The binder covered a surface of loops and adjoining helical segments on its target, a DUF59-containing protein from Bacteroidota. Much of this surface was nonpolar, formed by prolines, aliphatic side chains and a tryptophan, with a few polar and charged groups among them. All structures and binding outcomes described here were computed, and none was measured in an experiment.

The target sequence was: MTFFKKKYIYIYEIISVLKSIHDPEISVDIYELGFIYDIRISNNFFIKIIMTLTTPNCPVAEILPLKVKNKIFNIKNVQNVEIILTFYPNWTSDMISIVYKKFGF

The binder was an antibody Fv, and its starting sequence was: VH: QVQLVQSGAEVKKPGASVKVSCKASGYTFNNYSIHWVRQAPGQGLEWMGRIFPAISHIKYAPRLQDRVTMTRDTSTSTVYMELSSLRSEDTAVYYCARYLYDGSNYWGQGTTVTVSS VL: DVVMTQSPLSLPVTLGQPASISCKSSQSLDGDGYGNGLNWFQQRPGQSPRRLIYFASYRDSGVPDRFSGSGSGTDFTLKISRVEAEDVGVYYCMQTLQNPYTFGQGTRLEIK

The predicted pose of the binder on its target:
Amino acid sequence: MTFFKKKYIYIYEIISVLKSIHDPEISVDIYELGFIYDIRISNNFFIKIIMTLTTPNCPVAEILPLKVKNKIFNIKNVQNVEIILTFYPNWTSDMISIVYKKFGF
Amino acid sequence: QVQLVQSGAEVKKPGASVKVSCKASGYTFNNYSIHWVRQAPGQGLEWMGRIFPAISHIKYAPRLQDRVTMTRDTSTSTVYMELSSLRSEDTAVYYCARYLYDGSNYWGQGTTVTVSS
Amino acid sequence: DVVMTQSPLSLPVTLGQPASISCKSSQSLDGDGYGNGLNWFQQRPGQSPRRLIYFASYRDSGVPDRFSGSGSGTDFTLKISRVEAEDVGVYYCMQTLQNPYTFGQGTRLEIK
């Protein structure tokens, strides 16, 4: 299996986990909502997730990133997970379309 | 100044349908769900469902799902609730609401629907 | 459906005195780390409902601090530390953990 195909398989597994996690206000998974701005996988399997929410000032902003971190850390061979919560740019419905095009899913 | 402005009162006969509108202003319409809640005269509150406008993602209360349809028009920032095969027990005030886990909480003024023979 | 049971259903109270409303759910409302999916609503006479409390204990914007919510699991309480004339109305709890979202039957708060 080539390095490119191996990295693609790990991105697919990460996205599958993200699709299992729902925003508690909207009850739609955070991947379909376009909350995931970027997924970075290092050669030593350190995962960085750049993500957002619809609003910065709520209890969800403290809890949801931790839930994402814990679920992605459970993927086999993952060494570390960092979640960066950002509101730059602010989320809009256009993010749904951009996320799908970026990752091909 | 977030506002939810609903359509006016309706009187219907049993078996008809009613479509109530809720026009949103003062915020980005696509970004937040709108809930529908009804209240029969002298009774408590009943949640009917909600719609997330960005992708038209809808959740209906199972008891009503065969008769209720929720839609939206993003160009007018309006959600609609249509209830078909009306019965006398559907007589109620129908509210739209946007309530979020950031402490914001906005309700329409209510729409009275009277079903009488 | 999750059944929400409120008590009392009628609550006469003297101005300036505390009030307490109980809400019990037929299932635990622990929301997978988000806090409990329990909300409190107020409906003043002739008005639309408004939410007072979400996640069992967080006050909505503009809600006076004399209102507080507490509880977890299946047992929840709304307290008003000093009842004012404007607090007259019906109070509902509502769970948002499972479809359908369900309300309690309501507690009518009245001034003696």

Residues were numbered sequentially along each chain, not by an antibody scheme. Binder residues are marked heavy or light.

In the starting model, the heavy chain gathered around the target loop running from P24 to V28. Heavy L100 and Y101 of CDR-H3 lay against target E25, while heavy R50, F52 and H57 of CDR-H2 met target I26 and V28. The light chain covered the helical stretch from target P59 to K67. Each round compared a variant with the parent sequence, meaning the best design up to that point.

In round 1, heavy I55P was predicted to bind worse. The isoleucine, in CDR-H2, had grazed target V28 and I96. Proline restricts the backbone and may have distorted the loop, but the variant could not be placed reliably on the target, so its contacts were unknown.

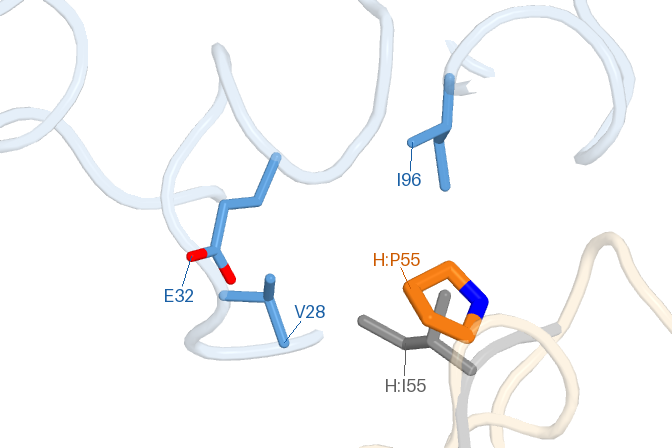
Heavy I55P near target V28, E32 and I96, with the old side chain in gray, the new one in orange and target residues in blue. Here and below, any dashes link polar atoms that lie close in one sampled model; only those that persist from model to model count as bonds in the text.

Round 2 combined heavy I55V with heavy D102Q, and computed binding went down. The first substitution shortened the side chain beside target V28 and I96. The second replaced a CDR-H3 aspartate that rested on target T55 and N57 with a longer, neutral residue. No dependable pose emerged, and the loss could not be assigned to either change.

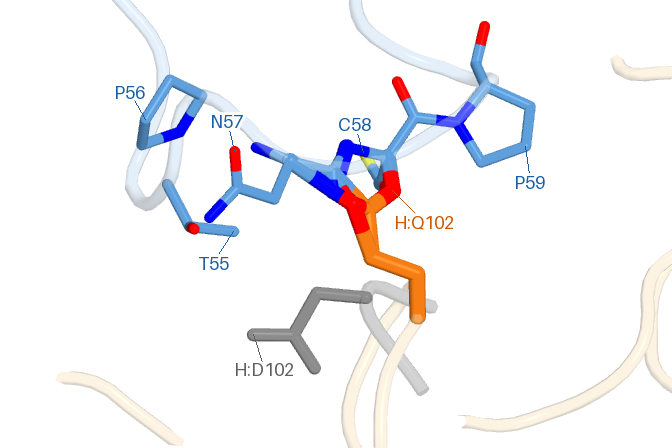
Heavy D102Q beside the target segment from T55 to P59.

Light D32Y, in round 3, was predicted to destabilize the complex. This CDR-L1 aspartate had formed a salt bridge with target K67. The position of the tyrosine was uncertain, but a neutral ring cannot supply the complementary charge, which made loss of the ion pair a likely cause.

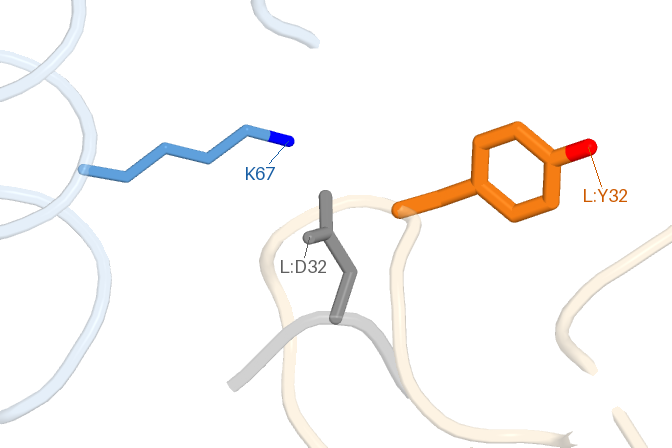
Light D32Y with target K67.

In round 4, heavy Y101T together with light Y34R lowered computed binding. Heavy Y101 had lain against target P24, E25 and V60, with a hydrogen bond from its backbone to E25. Light Y34, in CDR-L1, had covered target P24, I63, L64 and K67. Threonine offers much less surface than tyrosine, and arginine would bring positive charge to a largely nonpolar patch beside a lysine. Either could have contributed, although the modelled arrangement was too uncertain to tell.

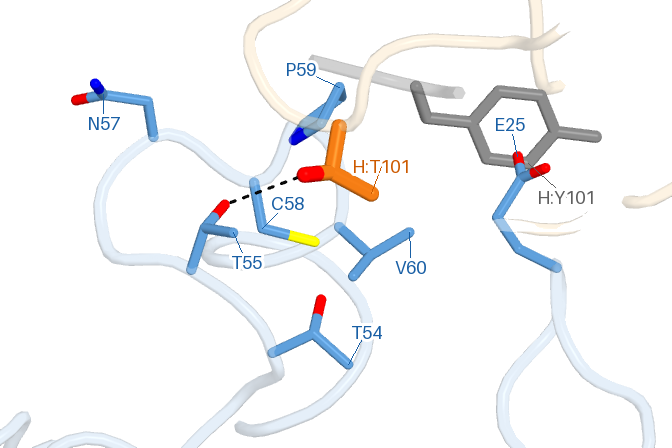
Heavy Y101T among target residues including E25, T55, N57 and V60.

The round 5 variant, heavy N30E with light Y34V, was predicted to bind worse. Heavy N30, in CDR-H1, had only brushed target S93, and glutamate added a charge there. Valine reduced the bulk facing target P24, I63, L64 and K67 while remaining nonpolar. The new contacts were unresolved, and the two effects could not be separated.

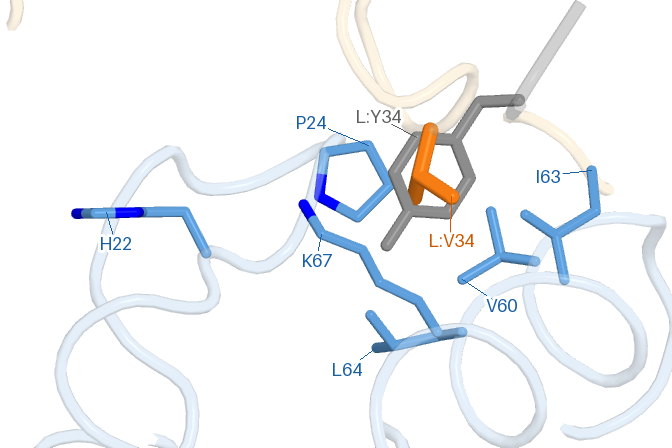
Light Y34V with target H22, P24, V60, I63, L64 and K67.

Round 6 paired heavy N31G with light Y34I, and computed binding fell. Glycine removed the CDR-H1 side chain that had leaned on target W91 and may also have loosened the loop. Isoleucine put a branched aliphatic group in place of the ring over target I63 and L64. Without a trustworthy pose, neither change could be singled out.

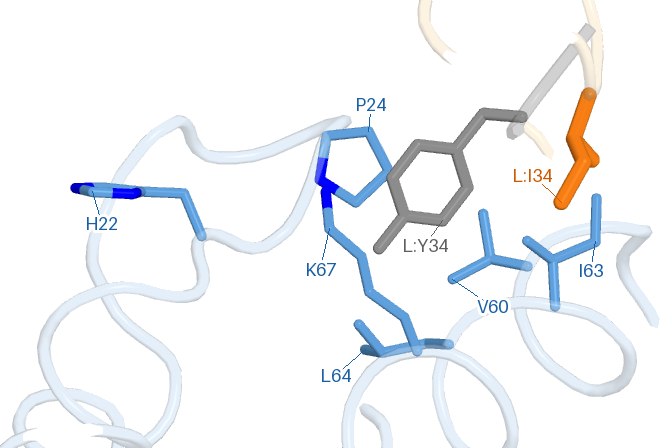
Light Y34I, laid onto the earlier design's pose, near target P24, I63, L64 and K67.

In round 7, heavy N31L and heavy Y32H were together predicted to destabilize the complex. Heavy N31 had contacted target W91, while its CDR-H1 neighbour had only just reached target T54. Leucine can in principle sit well against tryptophan, so the old contacts offered no clear explanation, and the new ones could not be established.

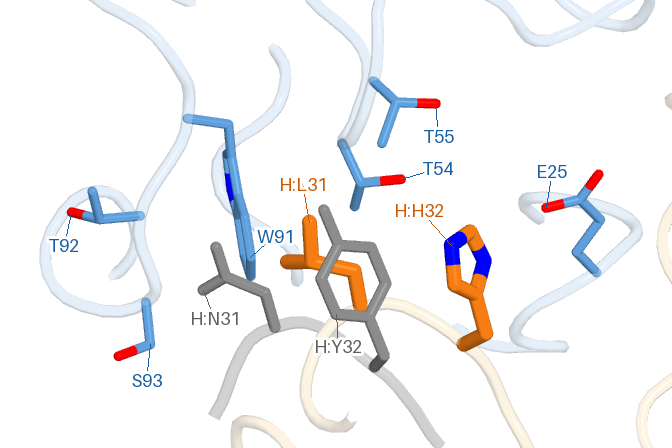
Heavy N31L and Y32H near target E25, T54, W91 and S93.

With heavy I55R in round 8, computed binding went down. A long, charged side chain was plausibly a poor match for target V28 and I96, the nonpolar pair that isoleucine had skimmed. Target E32 lay nearby, but no reliable pose was available to support a compensating salt bridge.

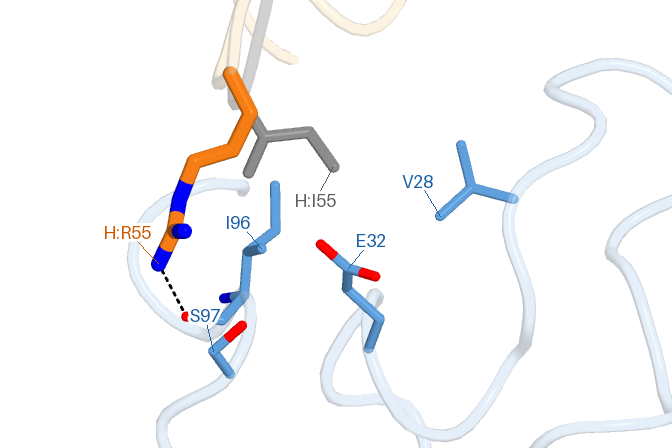
Heavy I55R with target V28, E32, I96 and S97.

Heavy N30Y was predicted to bind worse in round 9. The asparagine had made only marginal contact with target S93, and the tyrosine variant could not be positioned with confidence. A large ring may have been hard to accommodate at this polar edge, although the contacts did not establish that.

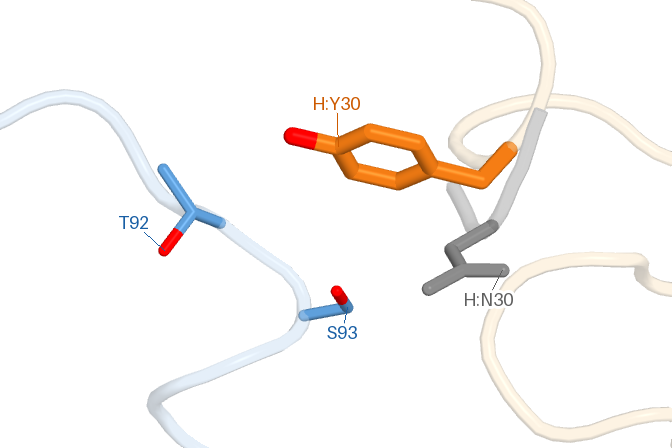
Heavy N30Y beside target T92 and S93.

Round 10 tested heavy I55F, which was predicted to destabilize the complex. Phenylalanine preserved nonpolar character near target V28 and I96, yet gave no well-defined binding mode. Since proline and arginine had also fared worse as single substitutions, the position appeared to favor the size and shape of isoleucine as well as its hydrophobicity.

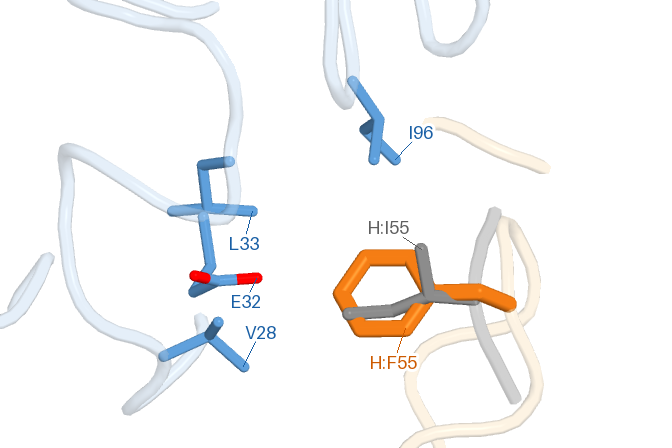
Heavy I55F with target V28, E32, L33 and I96.

In round 11, heavy F52L with light Y58W reduced computed binding. Heavy F52 had pressed against target I26 and L33, and light Y58, in CDR-L2, against target P59. Leucine may have underfilled the first site, or tryptophan may have crowded the second. The variant's placement was too doubtful to distinguish these possibilities.

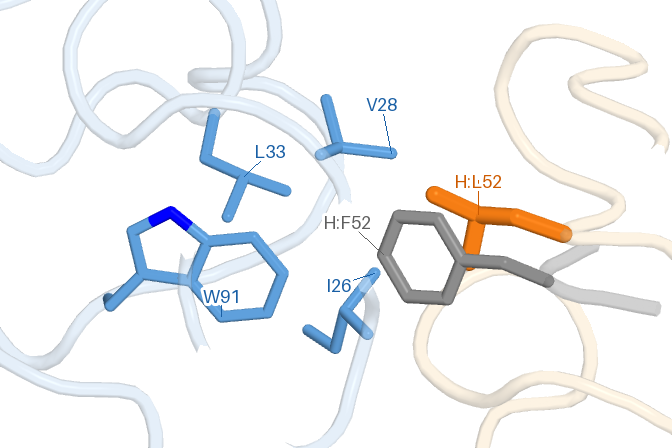
Heavy F52L near target I26, V28, L33 and W91.

Heavy Y101D, in round 12, was predicted to bind worse. It removed the ring that had met target P24, E25 and V60 and introduced a negative charge near that glutamate. Lost packing and charge repulsion were both reasonable inferences, though no reliable pose confirmed them. The starting design thus remained the parent sequence.

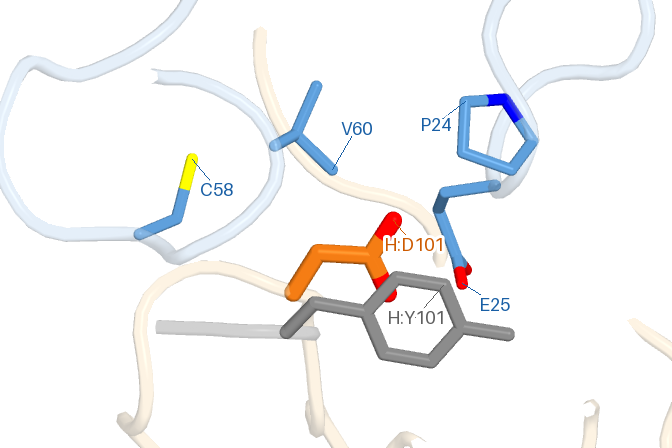
Heavy Y101D with target P24, E25, C58 and V60.

Heavy S33V, in round 13, was predicted to bind far better. The CDR-H1 serine had scarcely reached target I26, whereas valine settled against it. Exchanging a small polar group for a branched nonpolar one probably helped bury this isoleucine, which heavy F52 also contacted. Nearby, heavy N31 gained a hydrogen bond to the backbone of target S93. The variant became the parent sequence.

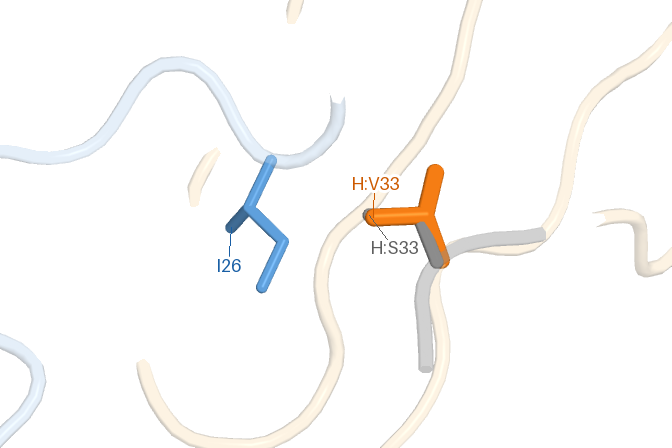
Heavy S33V with target I26.

Round 14 combined light D32Y with light N99Y, and computed binding went down. In the parent sequence, light D32 held target K67 through a salt bridge and a backbone hydrogen bond, but tyrosine kept only a glancing contact. Light N99, in CDR-L3, had no consistent partner, and its replacement both lay against target S27 and hydrogen-bonded to it. In line with round 3, the loss at the lysine seemed to outweigh this new contact. Neither substitution was kept.

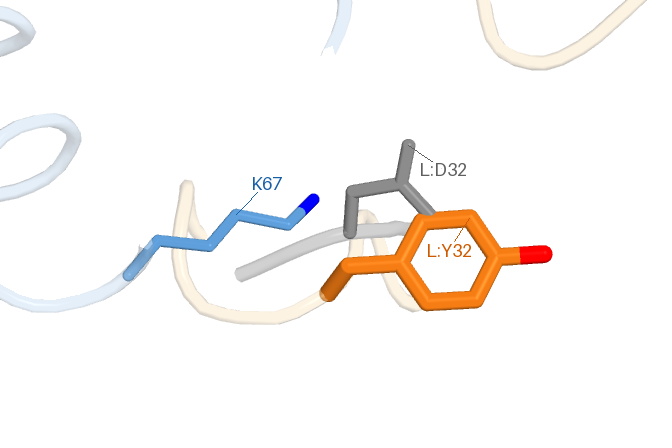
Light D32Y beside target K67.

In round 15, heavy Y99L was predicted to stabilize the complex. Both the old and the new CDR-H3 side chain made only faint contact with target E25, so direct interactions did not explain the gain. Elsewhere, heavy F52 came to rest on target I96, and heavy Y101 lost a hydrogen bond to the backbone of target P24. These shifts suggested a small change in how the loops were seated. The substitution was carried forward alongside heavy S33V.

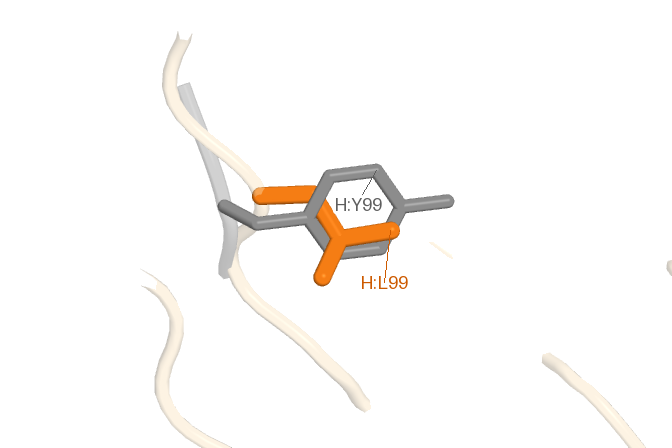
Heavy Y99L, with no target residue close enough to be drawn.

Light Y34I, tested alone in round 16, left computed binding about the same. The tyrosine had covered target P24, I63, L64 and K67 and hydrogen-bonded to the backbone of target H22, while isoleucine retained only the I63 contact. Heavy Y101 picked up a contact with target V60 that this parent lacked, and heavy K59 lost a hydrogen bond to target S27. Despite its many contacts, the ring appeared dispensable in this background. The parent sequence was unchanged.

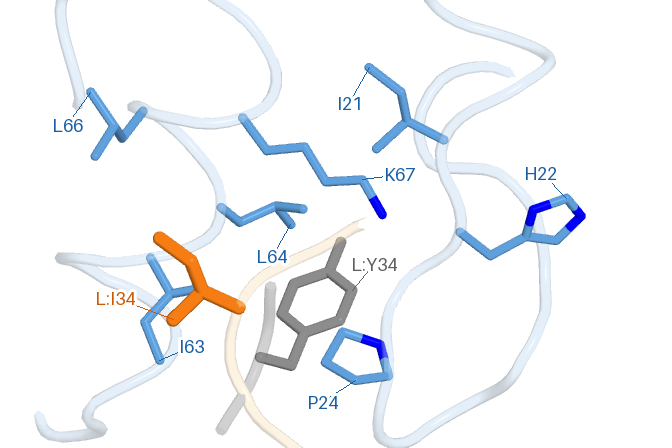
Light Y34I near target H22, P24, I63, L64 and K67.

Round 17 paired heavy L100S with light Y34V, and computed binding went up. Heavy L100 had simply rested against target E25, whereas serine formed a hydrogen bond to it, plausibly a better match for an acidic residue. Light V34 gave up the bond to target H22 but maintained contact with target P24, I63, L64 and K67. Heavy Y101 again gained contact with target V60, while heavy N31 lost its hydrogen bonding to target S93 and heavy F52 left target I96. Neither substitution was tested alone, and light Y34V had been part of an unfavorable pair in round 5, so the improvement could be credited only to the combination in this background. Both were retained.

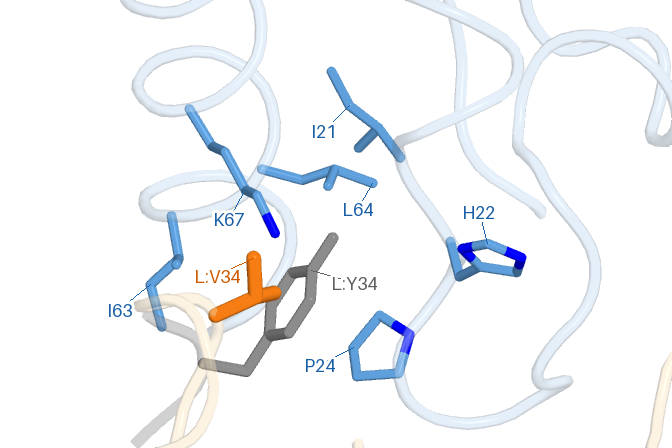
Light Y34V near target I21, H22, P24, I63, L64 and K67.

The best design overall carried heavy S33V, Y99L and L100S together with light Y34V. It was predicted to bind far better than the starting design, and its interface was modelled with moderate confidence.

Its sequence was: VH: QVQLVQSGAEVKKPGASVKVSCKASGYTFNNYVIHWVRQAPGQGLEWMGRIFPAISHIKYAPRLQDRVTMTRDTSTSTVYMELSSLRSEDTAVYYCARLSYDGSNYWGQGTTVTVSS VL: DVVMTQSPLSLPVTLGQPASISCKSSQSLDGDGVGNGLNWFQQRPGQSPRRLIYFASYRDSGVPDRFSGSGSGTDFTLKISRVEAEDVGVYYCMQTLQNPYTFGQGTRLEIK

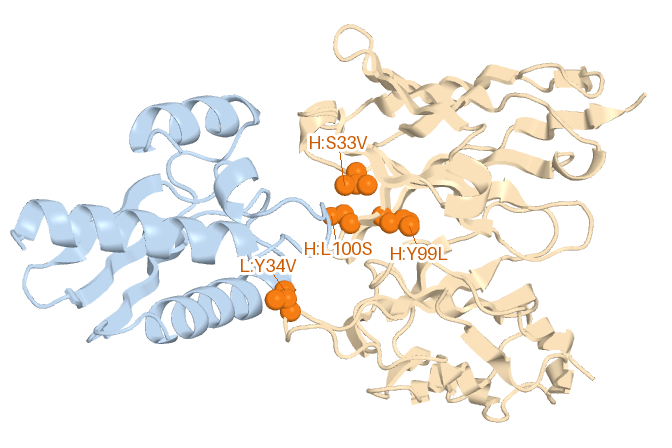
The whole final complex, with the target in pale blue, the binder in pale orange and side chains that differ from the start as orange spheres.

Taken together, the predictions favored a binder that matched the chemistry of the target loop from P24 to V28 residue by residue. Target I26 was best served by nonpolar neighbours, with valine at heavy 33 giving the largest gain and phenylalanine at heavy 52 beside it, while heavy R50 bonded to its backbone. Target E25 was met by a small hydrogen-bonding residue at heavy 100 and by tyrosine at heavy 101, with leucine preferred to tyrosine at heavy 99. Isoleucine at heavy 55 suited target V28 and I96. Heavy N31, H57 and K59 added contacts with target W91, V28 and S27, respectively, although their individual contributions were not isolated.

Along the helical stretch, the predictions favored an acidic residue at light 32 opposite target K67. Light 34 could carry a branched aliphatic side chain in the later backgrounds, and the aromatic residues at light 54, 55 and 58 remained around target P59. The models disfavored tyrosine at light 32 or heavy 30, aspartate at heavy 101, and proline, arginine or phenylalanine at heavy 55. Substitutions at heavy 31, 32, 52 and 102 and at light 58 lowered computed binding only as members of pairs, which made them weaker grounds for caution.